Shaping a minibinder against a cyanobacterial putative restriction endonuclease domain

The starting design is a 69-residue helical minibinder that lays its first helix across a putative restriction endonuclease domain-containing protein from Cyanobacteriota. All structures and binding effects here are model predictions, not experimental findings.

Target sequence, possibly one domain of the protein: MVQKFYSLTDEELMQVSSQNPELRFERNADGTLETMPPTGGISSNRELKAGAYLLYWVEQHDLGEVFSSSCGFKLANGAVRSPDAAFVAKGRLPQGWDQGTDEFLNLPPDFVIEIRSKTDGLEKLQDKMQEYIENGVQLGWLIDRQNQQGFVYRADGSINQYPATATLNGENVVPGFTLALKSLL

Starting binder sequence: QTERERFIQLQVIVAIAKNAFAEEFVNGEITKEEYKEMALEAVKKKLDYKGMDDFTDEEIEDLIDYNVR

A model of the two together, with the target as the first chain:
């Protein structure tokens, strides 16, 4: 069927990514390709802030590693996703992950932040958050700049919506991490 | 260039074309049908420019339909 014909292997995804360095690519669970346009100034600023706040927390607590929007995570369903910021708890990364070939990571992050861009439909991004949770992510923040709100997705299936004035919490997944939602809106 | 490689290249072109009109679609400025038509026209232009015009309209449309679902 057409779907099988369009499925990319890991190697093919990496080849497409290297051939188009100005674009970011993801792979859907069915193996088909997704891409995003070059990041605009607002998105770039907010992605950097999210990563920086999280990195500062990691530097203070030494509880894991932080990854930028350039990192692909291969999920159990076969999707390869690049959240805008990601945290992986200490001990979960394979031995020598940082000592060899620079590859996609074959595990879900523990915590992800996704910042909605002007080209993202809200429902599609909410579906992606559900995919993360269903594939082993413990906590996810969806930052909806267009509607000035945020959503918190949890491993237990709960979802909470927050107004722009809220402070988001890393809970037991990123303990002691808090961030005013307005910082990413 | 193999058939597989050819369709992977098409998929990249479709993904780029889809992104070109995504904002208008997300904002409700165009319908899903208009989005697909605009993407199809952009894909055909790109294929012609690259000298890759041996895909049928049906092949291109099937991939667009799948990607805009």
């Amino acid at each position: 069927m057409v779907q099988k014909f369009y499925s990319l292997t890991d190697e093919e995804l990496m080849q497409v990514s290297s051939q188009n360095p100005e674009l970011r690519f993801e792979r859907n669970a069915d193996g088909t390709l997704e891409t995003m346009p070059p990041t605009g100034g607002i998105s770039s600023n907010r992605e950097l802030k999210a990563g920086a706040y999280l990195l500062y927390w990691v530097e203070q607590h030494d509880l894991g590693e932080v990854f930028s929007s350039s990192c692909g995570f291969k999920l159990a369903n076969g999707a390869v996703r690049s959240p805008d910021a990601a945290f992986v708890a200490k001990g979960r990364l394979p031995q020598g992950w940082d000592q060899g070939t620079d590859e996609f990571l074959n595990l879900p992050p523990d915590f992800v932040i996704e910042i909605r861009s002007k080209t993202d439909g809200l429902e599609k991004l909410q579906d992606k958050m559900q995919e993360y949770i269903e594939n082993g992510v413990q906590l996810g923040w969806l930052i909806d700049r267009q509607n000035q709100q945020g959503f918190v997705y949890r491993a237990d299936g709960s979802i909470n919506q927050y107004p722009a004035t809220a402070t988001l919490n890393g809970e037991n997944v990123v303990p002691g991490f808090t961030l005013a939602l307005k910082s990413l809106l | 260039q193999t058939e597989r490689e050819r369709f992977i290249q098409l998929q990249v072109i479709v993904a780029i074309a889809k992104n070109a009109f995504a904002e208008e679609f997300v904002n409700g400025e165009i319908t899903k049908e208009e989005y697909k038509e605009m993407a199809l026209e952009a894909v055909k232009k790109k294929l012609d420019y690259k000298g890759m015009d041996d895909f049928t309209d049906e092949e291109i449309e099937d991939l667009i339909d799948y990607n805009v679902r």

Early in that helix, R4 forms a salt bridge with target E12, while F7 and Q11 meet target Y6. The middle, including A15, I16 and N19, rests on target L23, T35 and P37. Farther along, A22, E23 and V26 face the target loop from K118 to G121. Near the binder's tail, Y66 reaches target D30 and T32.

Each round makes substitutions in the running best, initially the starting design, and is compared with it. Residues belong to the binder unless marked as the target's.

In round 1, what do R4→Y and N27→H do at opposite ends of the first helix?

Prediction: The variant ranks far worse. Tyrosine keeps a hydrogen bond to the backbone of target S7 and lies against target F5 and E12, but cannot reproduce arginine's salt bridge with E12. H27 only grazes the target. The lost charge pair is a plausible cost, though neither substitution is tested alone.

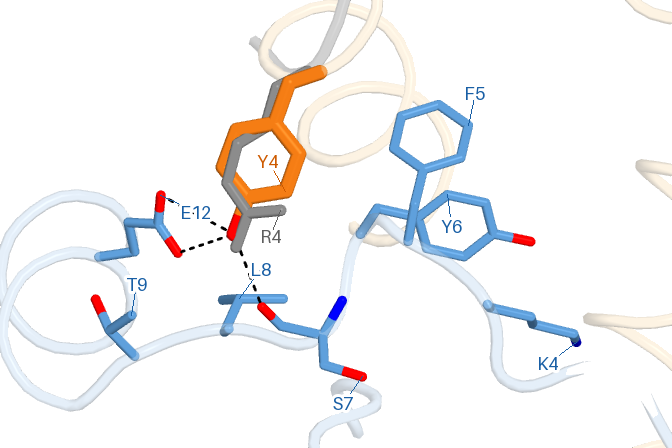
R4→Y near target F5, S7 and E12, with the old side chain gray, the new one orange and target residues blue. The close-ups each come from a single predicted structure, whose polar contacts are dashed; the text follows the consensus of the predictions, so the two can differ.

How does round 2 fare with F7→I, A15→R and I16→W, all in the first helix?

Prediction: Computed binding goes down sharply. I7 loses phenylalanine's contact with target Y6, while W16 still meets target L23. R15 gains a salt bridge to target E34, but K18 loses its own, and Q11 lets go of the target L33 backbone. The bulkier side chains may trade away as much as they add.

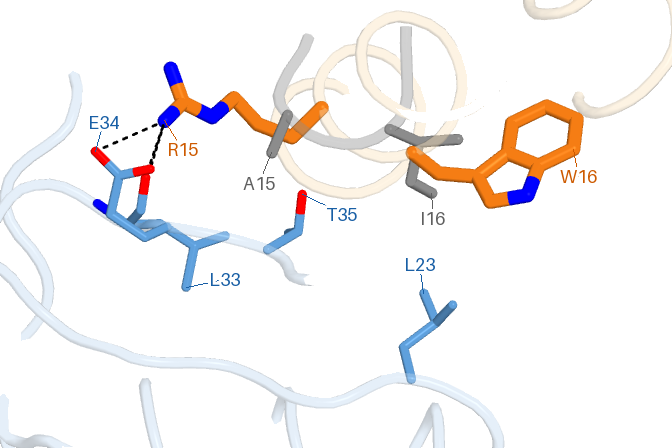
A15→R and I16→W beside target L23, L33, E34 and T35.

What happens when round 3 combines R4→Y with A15→E and N27→E?

Prediction: It underperforms in silico. Y4 again gives up the salt bridge to target E12, and now the S7 backbone bond too. E15 hydrogen-bonds to the backbone of target T35 but puts an acid beside target E34, whose pairing with K18 disappears. E27 finds no partner.

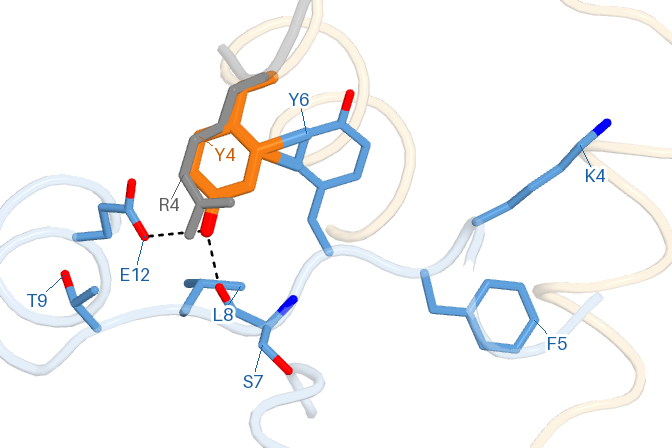
R4→Y among target Y6, S7 and E12.

Round 4 tries the smaller side chains of F7→L and V26→G. What follows?

Prediction: The design ranks worse. L7 touches target F5 instead of Y6, and G26 abandons valine's packing against target D120 and G121. Glycine's flexibility may also loosen this stretch of helix.

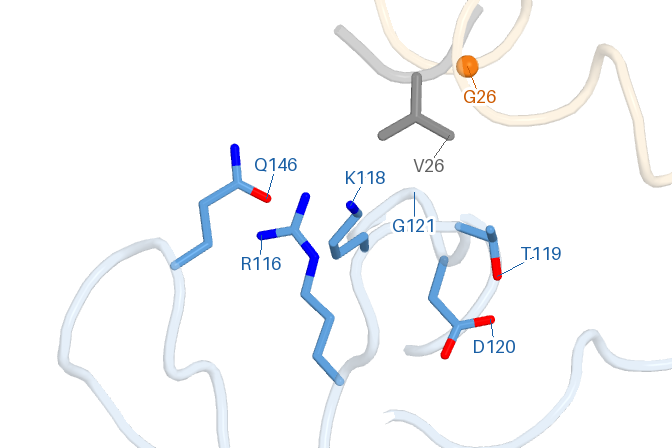
V26→G opposite target T119, D120 and G121.

What comes of Q11→M and I16→V, in the middle of the first helix, in round 5?

Prediction: Computed binding goes up, making this the running best. Glutamine's hydrogen bonds to the backbone of target Y6 and L33 give way to methionine packing against target Y6, L8 and L33. A flexible nonpolar chain probably suits this greasy patch. V16 keeps the contact with target L23, and the two substitutions share the credit.

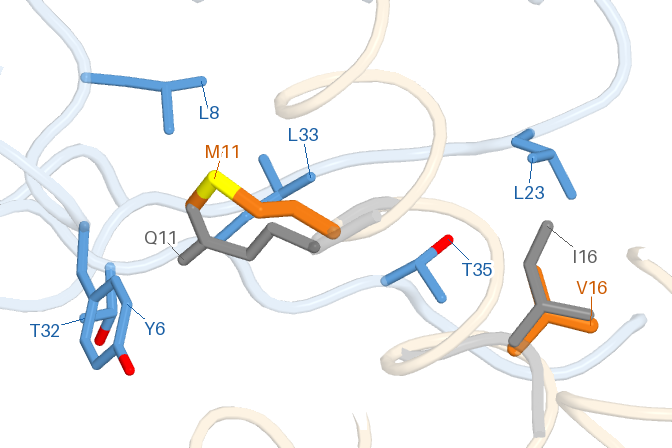
Q11→M and I16→V with target Y6, L8, L23 and L33.

Where does round 6 land with E5→D, I8→V and N27→L?

Prediction: It ranks worse. Positions 5 and 27 hardly engage the target before or after. V8 meets target L8, where the longer isoleucine reaches target E12 and V16. M11 also loses target L33 and binder V16 loses target L23, suggesting a looser nonpolar fit.

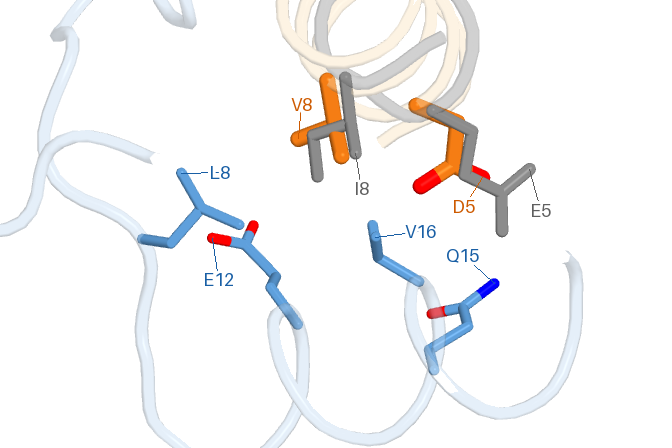
I8→V and E5→D near target L8, E12, Q15 and V16.

What is the effect of E5→Q and A22→P in round 7?

Prediction: Computed binding goes down. The contacts do not explain it: position 5 still brushes target Q15, and position 22 still rests on target T119. Proline lacks the backbone hydrogen a helix uses for bonding, so strain is a reasonable suspicion.

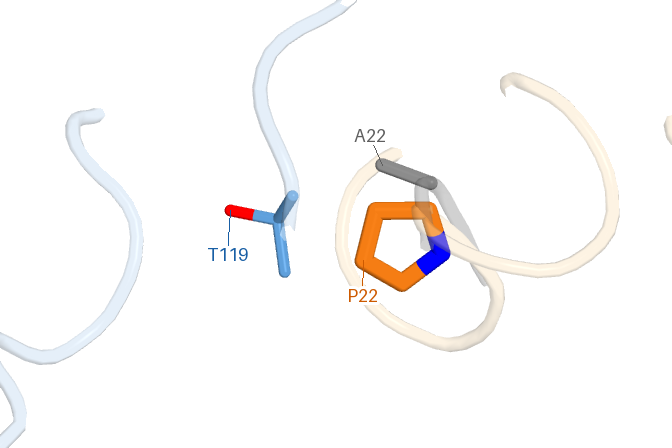
A22→P next to target T119.

How does the design respond to I8→K and E23→W in round 8?

Prediction: It underperforms in silico by a wide margin. K8 gains a salt bridge to target E12 but loses isoleucine's contact with target V16. W23 lies against target K118 and T119 without glutamate's charge pairing. The binder shifts on the target, separating V12 from target F25 and K18 from target E34, so the new contacts seem to come at the expense of overall fit.

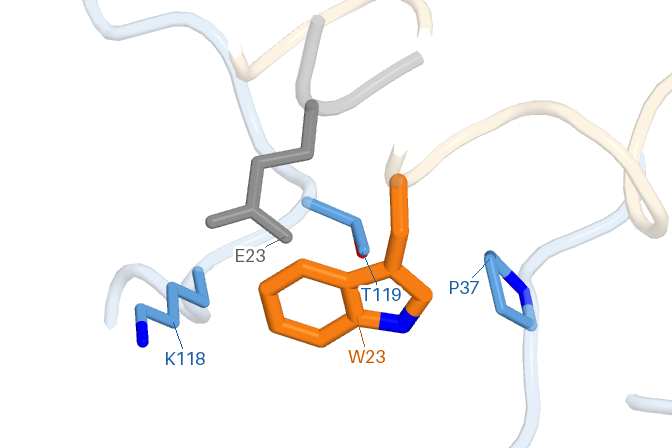
E23→W beside target P37, K118 and T119.

Round 9 pairs A15→G and N19→I in the first helix with Y66→I in the tail. How does it rank?

Prediction: It ranks better and becomes the running best. I19 trades asparagine's hydrogen bond to the target T35 backbone for nonpolar contact across target T35, M36 and P37, while G15 scarcely touches T35. I66 drops tyrosine's bond to target D30 and sits against target F5 and T32, and neighboring N67 gains hydrogen bonds to target N28 and E34. Either region could be responsible.

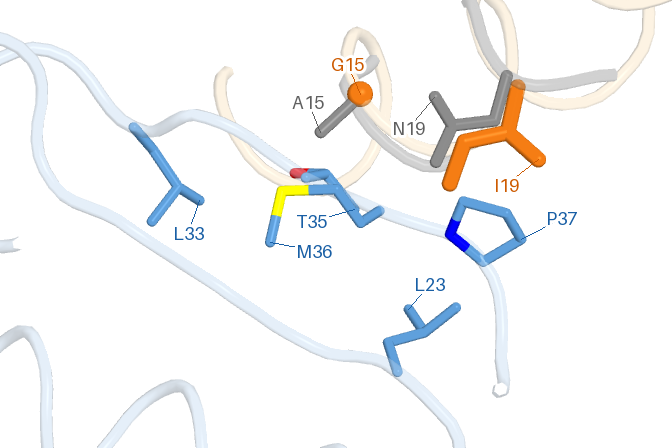
N19→I and A15→G along target T35, M36 and P37.

What do E23→M and, in the third helix, D62→E bring in round 10?

Prediction: Computed binding goes down. M23 still leans on target K118 but cannot form glutamate's salt bridge, and R69 loses its own with target E123. Position 62 has no lasting contact either way, which points tentatively to position 23.

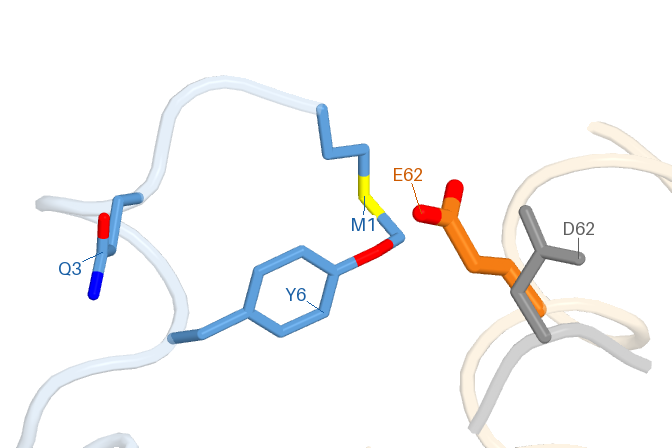
D62→E near target M1, Q3 and Y6.

What results from F7→Y and E59→D in round 11?

Prediction: The ranking is about the same, so the running best stays. Tyrosine preserves phenylalanine's aromatic contact with target F5 and Y6, and neither acid at position 59 holds on to the target.

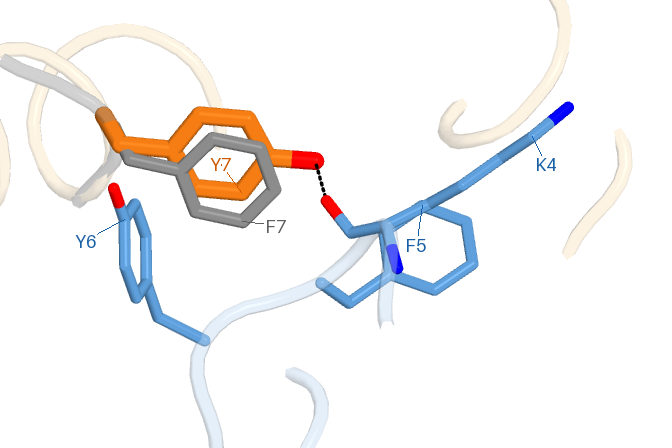
F7→Y against target F5 and Y6.

Round 12 makes E58→K and D62→E, both in the third helix. With what result?

Prediction: Computed binding holds roughly level, and neither is kept. Position 58 stays clear of the target with either charge. The longer E62 now hydrogen-bonds to target Y6, without evident benefit.

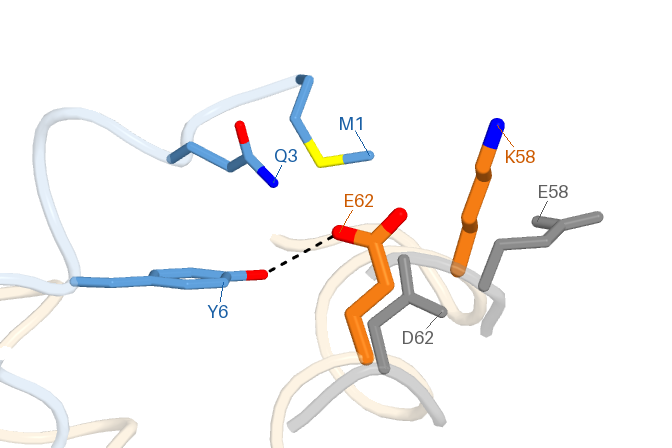
D62→E and E58→K, shown with target M1, Q3 and Y6.

How do R4→V, F7→V and I19→M perform in round 13?

Prediction: They underperform in silico. V4 retains contact with target Y6 but forfeits arginine's bonds to target S7 and E12, and V7 no longer reaches target F5. M19 keeps isoleucine's partners and adds target L23, so the losses early in the helix look the likelier cause.

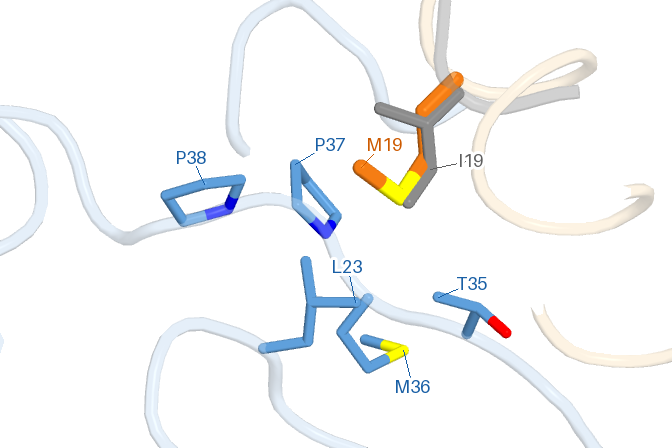
I19→M among target L23, T35, M36 and P37.

What does round 14 show for I19→T, V26→I and E58→Q?

Prediction: The variant ranks about level and is not carried forward. The smaller T19 keeps only target P37, while binder V16 regains target L23, perhaps compensating. I26 covers target D120 and G121 as valine does, and Q58 stays out of contact.

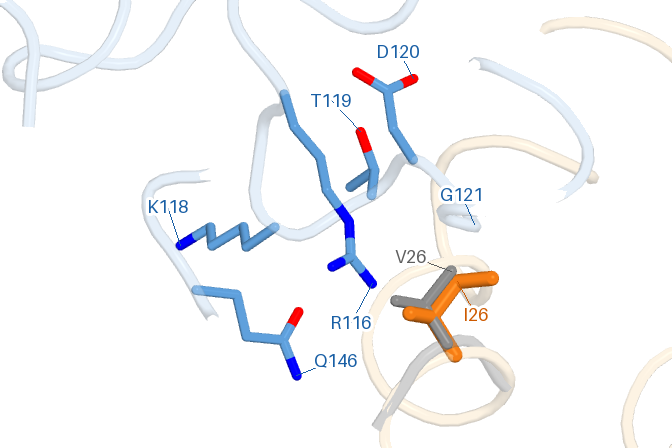
V26→I facing target D120 and G121.

And E58→L with R69→H, at the binder's last residue, in round 15?

Prediction: Computed binding is essentially unchanged, leaving the running best in place. Histidine replaces arginine's salt bridges to target E123 and D127 with a hydrogen bond to D127, and L58 touches nothing steadily. Charge pairs at a mobile chain end may count for little.

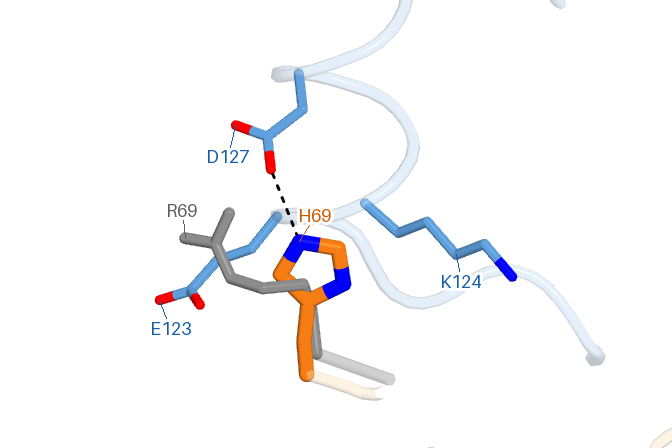
R69→H near target E123, K124 and D127.

Round 16 introduces the polar residues of F7→E and V26→N. How do they do?

Prediction: The pair outperforms in silico and becomes the running best. N26 gives up valine's contact with target D120 but stays against target G121 and hydrogen-bonds to the T119 backbone, a natural partner for an amide. E7 keeps target F5 but not Y6, and L10 and M11 now reach F5 too. The gain, which cannot be assigned to either substitution, comes despite E23 losing its salt bridge to target K118.

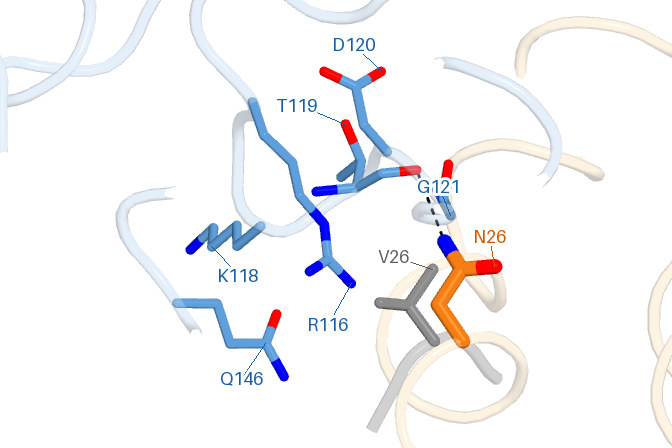
V26→N beside target T119, D120 and G121.

What happens with G15→V, I19→N and N67→A in round 17?

Prediction: The design ranks worse. V15 presses against target L33 and T35, and N19 recovers its bond to the T35 backbone but sheds isoleucine's packing. A67 loses asparagine's hydrogen bonds to target E34 and K124, and L10 and M11 leave target F5. Salt bridges gained by E23 and R69 apparently do not make up for this.

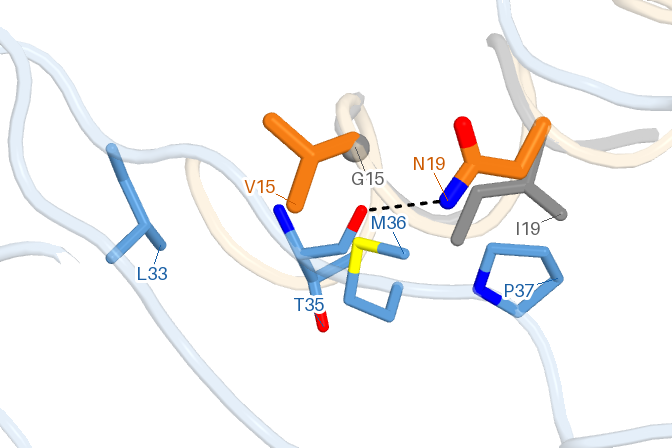
I19→N and G15→V with target L33, T35, M36 and P37.

The best design overall comes from round 16 and carries F7→E, Q11→M, A15→G, I16→V, N19→I, V26→N and Y66→I. It ranks far better than the start, with a confidently predicted interface.

Final binder sequence: QTEREREIQLMVIVGVAKIAFAEEFNNGEITKEEYKEMALEAVKKKLDYKGMDDFTDEEIEDLIDINVR

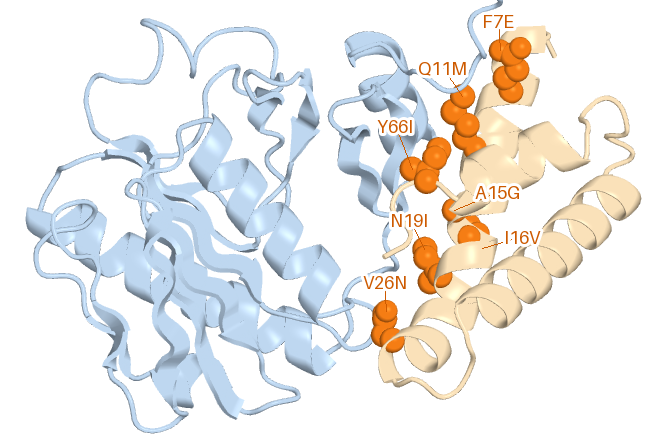
The whole final complex, with the target pale blue, the binder pale orange and side chains that differ from the start as orange spheres.

What does this target want from a binder? The predictions favor a first helix with a nonpolar middle and polar anchors at both ends, though grouped substitutions make each preference an inference. The anchors are arginine at 4, pairing with target E12, and asparagine at 26, bonding to the target T119 backbone. Between them, I8, M11 and V12 cover target F5, Y6, L8, V16 and F25, and isoleucine at 19 spans target T35 to P37, although threonine appears tolerable. Position 7 need not be aromatic. At the tail, I66 rests on target T32 and N67 bonds to target E34 and K124, while positions 58 and 69 seem forgiving.

The predictions lean against replacing R4 or I8, anything larger than alanine at 15, proline at 22, large nonpolar residues in place of E23, and glycine at 26. They favor close fit along the whole helix over an added salt bridge that unsettles it.